The target is an L,D-transpeptidase family protein from Streptomyces.

Target sequence: MTEPPPVLLRPKDGSVPLGWEAIRVARFYGLQVLTRLNPPGTVVIDPVGQAVYLFVALGATGQWPPLPEQGRLTVTTSVDLPPASRRTPPGTYWLVPPSRGAIRLTNADALRKALADLLPEWTGGLR

Starting nanobody, numbered sequentially rather than by an antibody scheme: DVQLVESGGGLVNPGGSLRLSCAASGRTFSNQIMGWFRQAPGKEREFVVAIIKQYALPDAVSLEGRFTISRDNAKNTVYLQINSLRPEDTAVYYCASLNLGTFGDFTDPDGVDYWGQGTLVTVSS

Computed backbone of the complex, before any changes:
């Protein structure tokens, strides 16, 4: 049985899009961070870009230290979300799927601490 | 003292299926990342598939979705379902666990914390 045709979910699809921003990080670090989150929120894998997306409340990263280059860590509101049922490649797919059609947010402070542990040079401004 | 014991290997016909098991034991067993690697005769050990907590990753694209990992936490066991077996799948299959606190890329065999002894899968040609 094949999956339904791909459907791209955009940040403005009406579920939780006005309330989130995504943290993009290299897949190596993004997969490791999952072991430090209990529970993680929604997680998207981009196999072509070798990246992982995690989702936090919109604006939650405003007080984060400047982002390191290590891990290709970025914050974005522009994510090509996978079709709702996509759990495997090719293309982006849900590793931790949305709950009842809505993106589940990861606690931003917990995510920052987990990423900082994996990215030892991420200390930001004054300590 | 984590111990990993694979079972379920054997001789199978091309196109067949096989399920391997990996029983994990140890007083401090809390491995959140488990995986399967394989080593064909004369080749390097290569990554097959992994699972993080309860989240199974797809196998490598070159394996075409034929390898599926699962786990049963109540039994402390990880499984590898292999479908559409081909002669090139003949290899010793190793269960692996990773401790992310010390690792690089977990798909790299050098990053594995604990190995099982392996179980042989032979696909007749």
């Amino acid at each position: 049985m094949t999956e339904p045709p791909p459907v791209l979910l955009r940040p403005k699809d009406g579920s939780v899009p006005l309330g989130w921003e995504a943290i993009r990080v290299a897949r190596f670090y993004g997969l490791q961070v999952l072991t430090r989150l209990n529970p993680p929120g929604t997680v998207v894998i981009d196999p072509v870009g070798q990246a992982v997306y995690l989702f936090v409340a919109l604006g939650a990263t405003g007080q984060w230290p400047p982002l390191p280059e290590q891990g290709r860590l970025t914050v974005t509101t522009s994510v090509d979300l996978p079709p709702a049922s996509r759990r495997t490649p090719p293309g982006t797919y849900w590793l931790v799927p949305p709950s009842r059609g809505a993106i589940r947010l990861t606690n931003a402070d917990a995510l920052r601490k987990a990423l900082a542990d994996l990215l030892p040079e991420w200390t930001g401004g004054l300590r | 003292d984590v111990q990993l014991v694979e079972s379920g290997g054997g001789l199978v016909n091309p196109g067949g299926s096989l399920r391997l098991s990996c029983a994990a034991s140890g007083r401090t067993f809390s491995n959140q990342i488990m995986g399967w690697f394989r080593q064909a005769p004369g080749k390097e050990r290569e990554f097959v598939v992994a699972i993080i907590k309860q989240y199974a990753l797809p196998d490598a694209v070159s394996l075409e979705g034929r390898f599926t990992i699962s786990r049963d936490n109540a039994k402390n066991t990880v499984y590898l379902q292999i479908n559409s077996l081909r002669p090139e799948d003949t290899a010793v299959y190793y269960c692996a666990s990773l401790n992310l606190g010390t690792f690089g890329d977990f798909t790299d065999p050098d990053g594995v914390d604990y190995w099982g002894q392996g179980t042989l899968v032979t696909v007749s040609s």

All structures and outcomes described here come from computational prediction, and none has been measured.

The first variant carries Tyr55Val in CDR2 of the binder, and the predicted verdict is greatly reduced binding. In the starting design, Tyr55 rests against target Pro40, Leu95 and Val96, whereas with valine the binder cannot be placed reliably. A short, branched side chain probably cannot span this nonpolar patch as the aromatic ring does. The starting design remains the parent sequence.

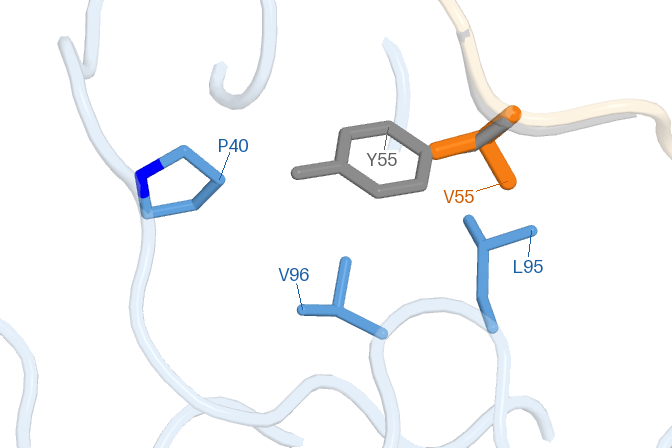
Tyr55Val overlaid on the parent pose, with the old side chain in gray, the new one in orange and target Pro40, Leu95 and Val96 in blue. Dashes in these pictures mark polar contacts in a single prediction; the text counts only contacts that most of the models share.

For Ile52Val, also in CDR2, predicted binding to the target is about steady. Isoleucine contacts target Leu31, and valine contacts both Leu31 and Leu34 of the same helix, while binder Ile33 loses its contact with target Thr35. The gain and loss may roughly cancel, and the parent sequence is left as it is.

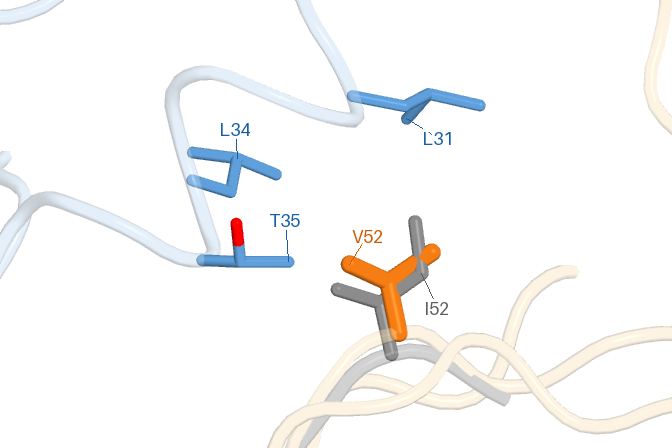
Ile52Val beside target Leu31, Leu34 and Thr35.

With Leu100Arg in CDR3, the modelled binder may well hold the target more tightly. Leucine lies against target Gln32 and Thr35, but arginine has no persistent partner, so the contacts do not explain the gain. A charged side chain may simply suit a position that can face solvent. Arg100 is carried forward.

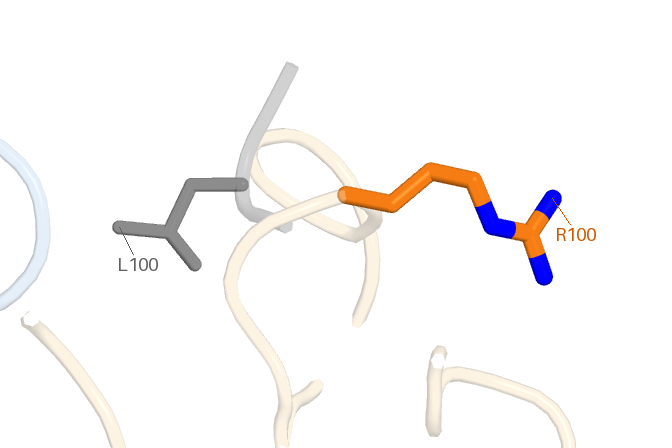
Leu100Arg, with the earlier binder overlaid on the new pose and no target residue near enough to draw.

The next variant combines Gln32Leu in CDR1 with Lys53Trp and Pro58Val in CDR2. Versus the parent sequence, it is predicted to be much the weaker binder. In the parent, binder Gln32 touches target Thr35, and binder Pro58 sits on target Thr88, Pro89 and Tyr93. Binder Lys53 forms hydrogen bonds to target Asn38 and to the backbone of Leu34 and Leu37. The variant yields no dependable complex. Losing a lysine that caps the end of the target helix is a plausible cause, but the effects cannot be separated, and none of these changes is kept.

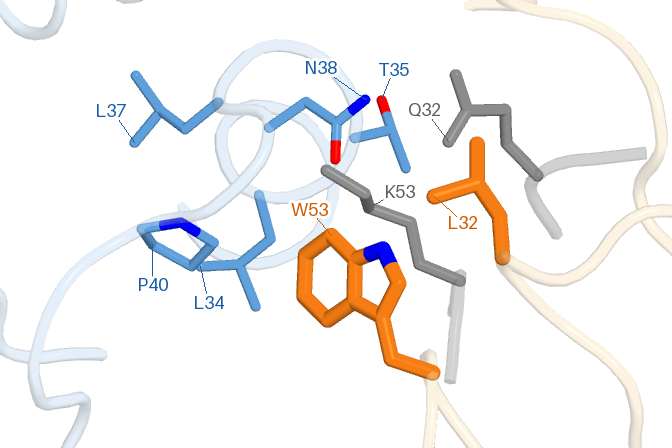
Lys53Trp and Gln32Leu with target Leu34, Thr35, Leu37, Asn38 and Pro40.

Pro58Phe can be regarded as an upgrade to predicted binding. Phenylalanine keeps the contacts with target Thr88, Pro89 and Tyr93, and its backbone adds a hydrogen bond to Tyr93. Elsewhere, binder Asp59 and Asp105 gain salt bridges to target Arg27, and binder Ala60 meets target Pro47. In exchange, binder Gln32 parts from target Thr35, binder Tyr55 from target Pro40, and binder Lys53 from the backbone of target Leu34. Replacing proline both frees the backbone and supplies a larger ring, which may let the whole interface settle differently. Phe58 joins the parent sequence.

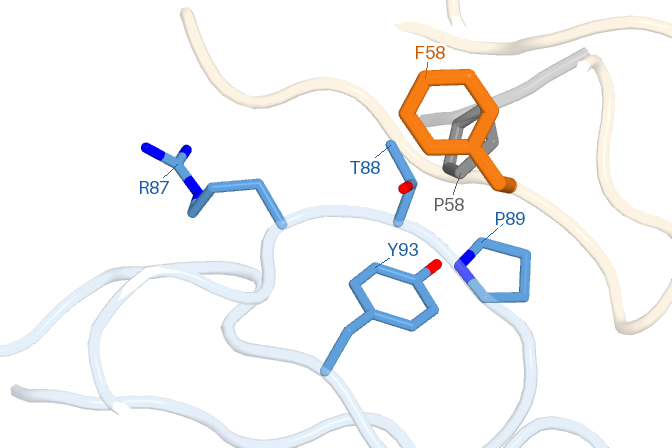
Pro58Phe against target Arg87, Thr88, Pro89 and Tyr93.

The Thr107Pro change in CDR3 severely compromises predicted affinity. Threonine lies against target Arg27 and forms a hydrogen bond to it, whereas proline only grazes it. Proline has neither a hydroxyl nor a backbone NH and restricts the loop, so lost polar bonding and altered loop shape may both contribute. Thr107 is retained.

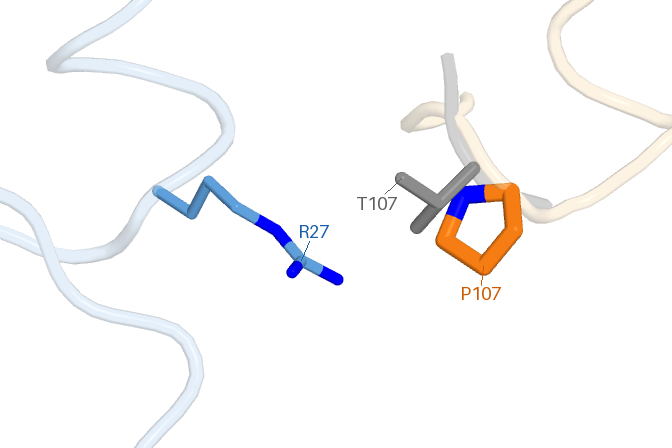
Thr107Pro next to target Arg27.

For Ile52Val in CDR2 together with Leu98Asp and Phe103Gly in CDR3, the computed verdict is improved binding. Leu98 scarcely reaches target Gln32, but Asp98 forms a hydrogen bond to it, a natural pairing for a carboxylate and an amide. The other changes give up contacts: Val52 keeps target Leu34 but loses Leu31, and Gly103 abandons the packing of Phe103 against target Phe28. The new hydrogen bond is an attractive explanation, since Ile52Val alone is about neutral in the starting design, but this variant does not isolate it. All three changes are carried forward.

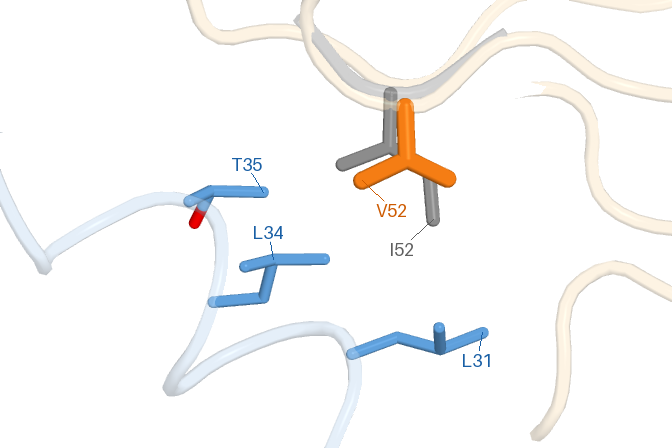
Ile52Val, from the combined variant, with target Leu31, Leu34 and Thr35.

For Asp105Asn in CDR3, modelled binding is far lower. Aspartate forms a salt bridge with target Arg27, and with asparagine no convincing binding orientation emerges. Because the two side chains are nearly the same in size and shape, the negative charge is probably what matters. The parent sequence keeps Asp105.

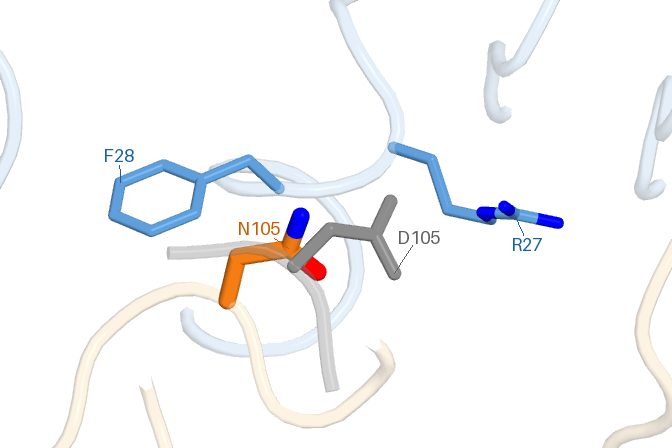
Asp105Asn near target Arg27 and Phe28.

With Tyr55Ile, the binder is expected to hold the target far less tightly. Tyr55 now covers target Leu95, Val96 and Pro97, and the isoleucine variant cannot be positioned with confidence. Isoleucine is larger than valine yet also fares badly, which suggests that hydrophobicity alone cannot substitute for the long, flat tyrosine side chain. The change is discarded.

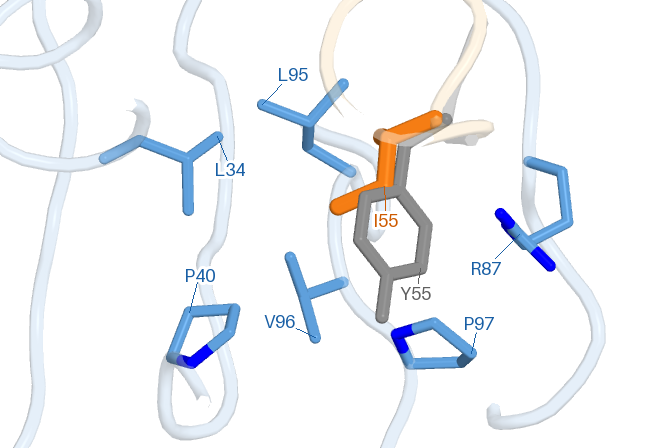
Tyr55Ile overlaid on the parent pose, among target residues including Pro40, Leu95, Val96 and Pro97.

Versus the parent sequence, the Leu57Met variant in CDR2 is predicted to be a far weaker binder. Leucine nestles against target Leu31 and Ile45. Methionine keeps these contacts and also reaches target Arg27, but binder Asp59 and Asp105 lose their salt bridges to that arginine, and binder Phe58 no longer packs against target Tyr93. The longer side chain may disturb Arg27, so that a seemingly conservative change costs interactions elsewhere. Leu57 stays.

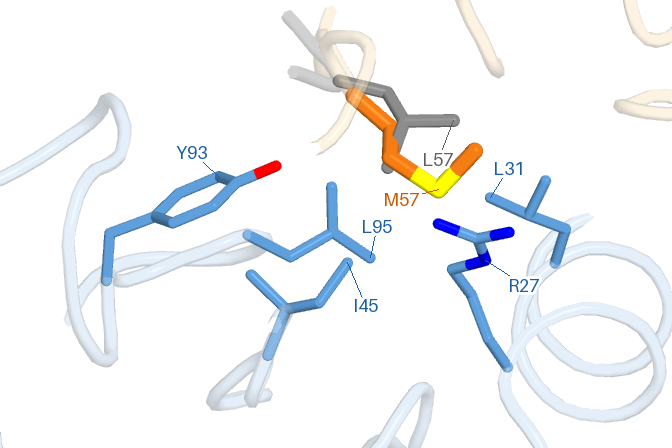
Leu57Met with target Arg27, Leu31, Ile45, Tyr93 and Leu95.

The combination of Phe58His, Asp98Glu and Asp105Pro amounts to a large downgrade in predicted binding. His58 reproduces the contacts of phenylalanine with target Thr88, Pro89 and Tyr93, including the backbone hydrogen bond, and Glu98 still bonds to target Gln32. Pro105, however, forfeits the salt bridge to target Arg27 and merely brushes Phe28. That loss is the likeliest cause, in line with Asp105Asn, although the other changes may contribute. None is adopted.

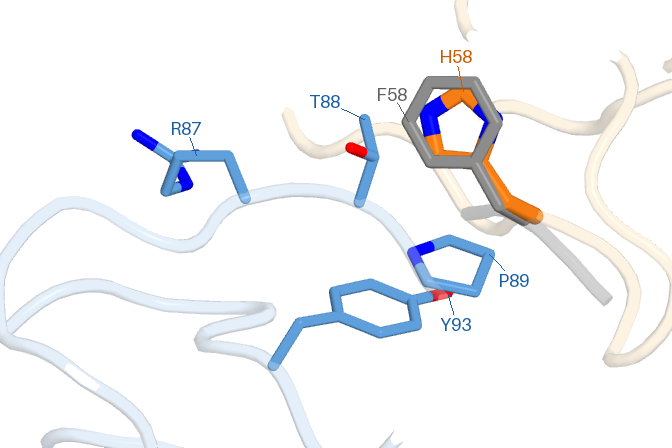
Phe58His against target Arg87, Thr88, Pro89 and Tyr93.

The Asp98Asn change sharply compromises computed affinity. Aspartate forms a hydrogen bond to target Gln32, while asparagine makes no lasting contact with the target. An amide could in principle bond to glutamine, but the charged carboxylate is a stronger acceptor and appears better able to hold this interaction. Asp98 remains in the parent sequence.

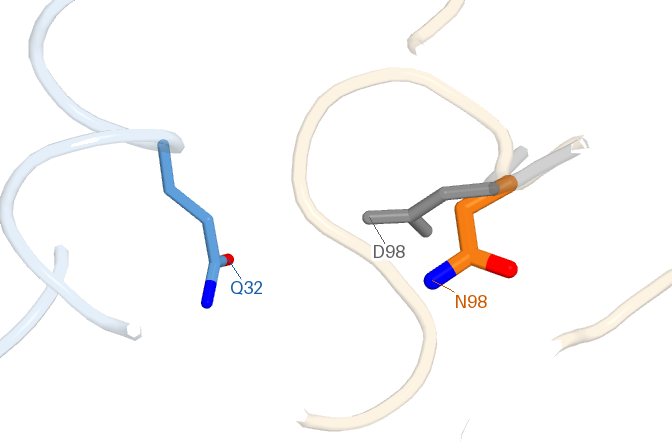
Asp98Asn beside target Gln32.

The predicted verdict on Tyr55Arg is much reduced binding. Where tyrosine lies across target Leu95, Val96 and Pro97, arginine leaves the binder without a well-defined placement. Arginine has ample length, but its flexible, charged side chain is probably a poor match for this nonpolar surface. Together with the valine and isoleucine variants, this points to a preference for the ring, and Tyr55 is kept.

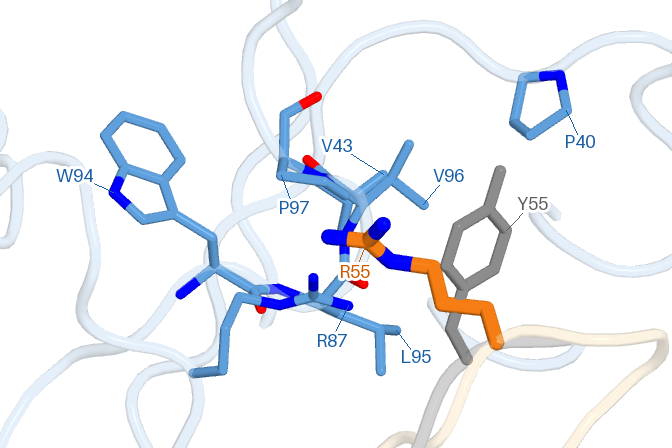
Tyr55Arg overlaid on the parent pose, among target residues including Pro40, Arg87, Leu95, Val96 and Pro97.

For Val52Arg, expected binding is far lower. Valine sits against target Leu34, and no trustworthy complex is obtained with arginine. Since isoleucine and valine are both accommodated, this leucine-lined face of the target helix seems to need a compact nonpolar partner and to tolerate a long, charged one poorly. Val52 is retained.

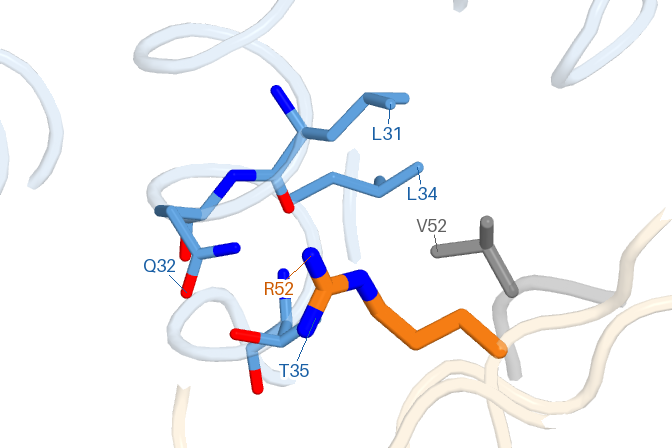
Val52Arg overlaid on the parent pose, with target Leu31, Gln32, Leu34 and Thr35.

With Gly104Arg in CDR3, the binder is predicted to hold the target more tightly. Glycine and arginine alike make only marginal contact with target Phe28, so the contacts leave the gain unexplained. One possibility is that replacing glycine narrows the range of shapes the loop can adopt. Arg104 is kept.

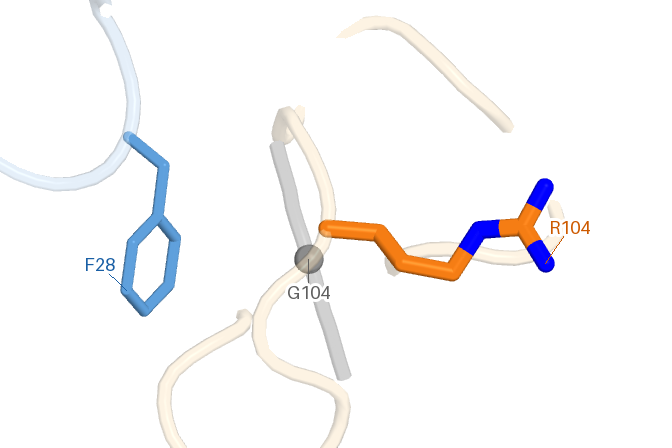
Gly104Arg near target Phe28.

This last variant is the best design overall. It carries Ile52Val, Pro58Phe, Leu98Asp, Leu100Arg, Phe103Gly and Gly104Arg, has a confidently modelled interface, and is predicted to bind far better than the starting nanobody.

Final sequence: DVQLVESGGGLVNPGGSLRLSCAASGRTFSNQIMGWFRQAPGKEREFVVAIVKQYALFDAVSLEGRFTISRDNAKNTVYLQINSLRPEDTAVYYCASDNRGTGRDFTDPDGVDYWGQGTLVTVSS

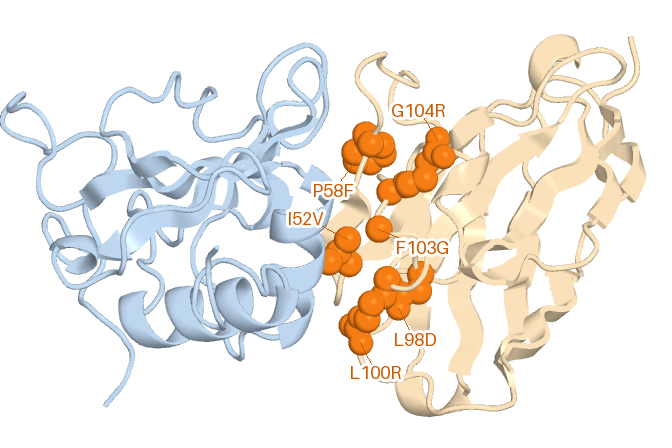
The whole final complex, with the target in pale blue, the binder in pale orange and the side chains that differ from the start as orange spheres.

Taken together, the predictions favor a binder that meets this target with mainly nonpolar packing from CDR2 and specific polar bonds from CDR3. In CDR2, they favor tyrosine at 55 over target Leu95, Val96 and Pro97, and phenylalanine at 58 on target Thr88, Pro89 and Tyr93. Leucine suits position 57, against target Leu31 and Ile45, and valine or isoleucine suits position 52, against target Leu31 and Leu34. Binder Lys53 adds hydrogen bonds to target Leu37 and Asn38, although its contribution is never tested alone.

In CDR3, the predictions favor aspartate at 98 for target Gln32, and aspartate at 105 with threonine at 107 for target Arg27. Arginines at 100 and 104 are also preferred, without a clear structural reason, and binder Arg100 even ends up near the like charge of target Arg36. The changes to avoid are neutralizing either aspartate, replacing Tyr55 with a branched aliphatic residue or arginine, and introducing arginine at 52, methionine at 57 or proline at 107.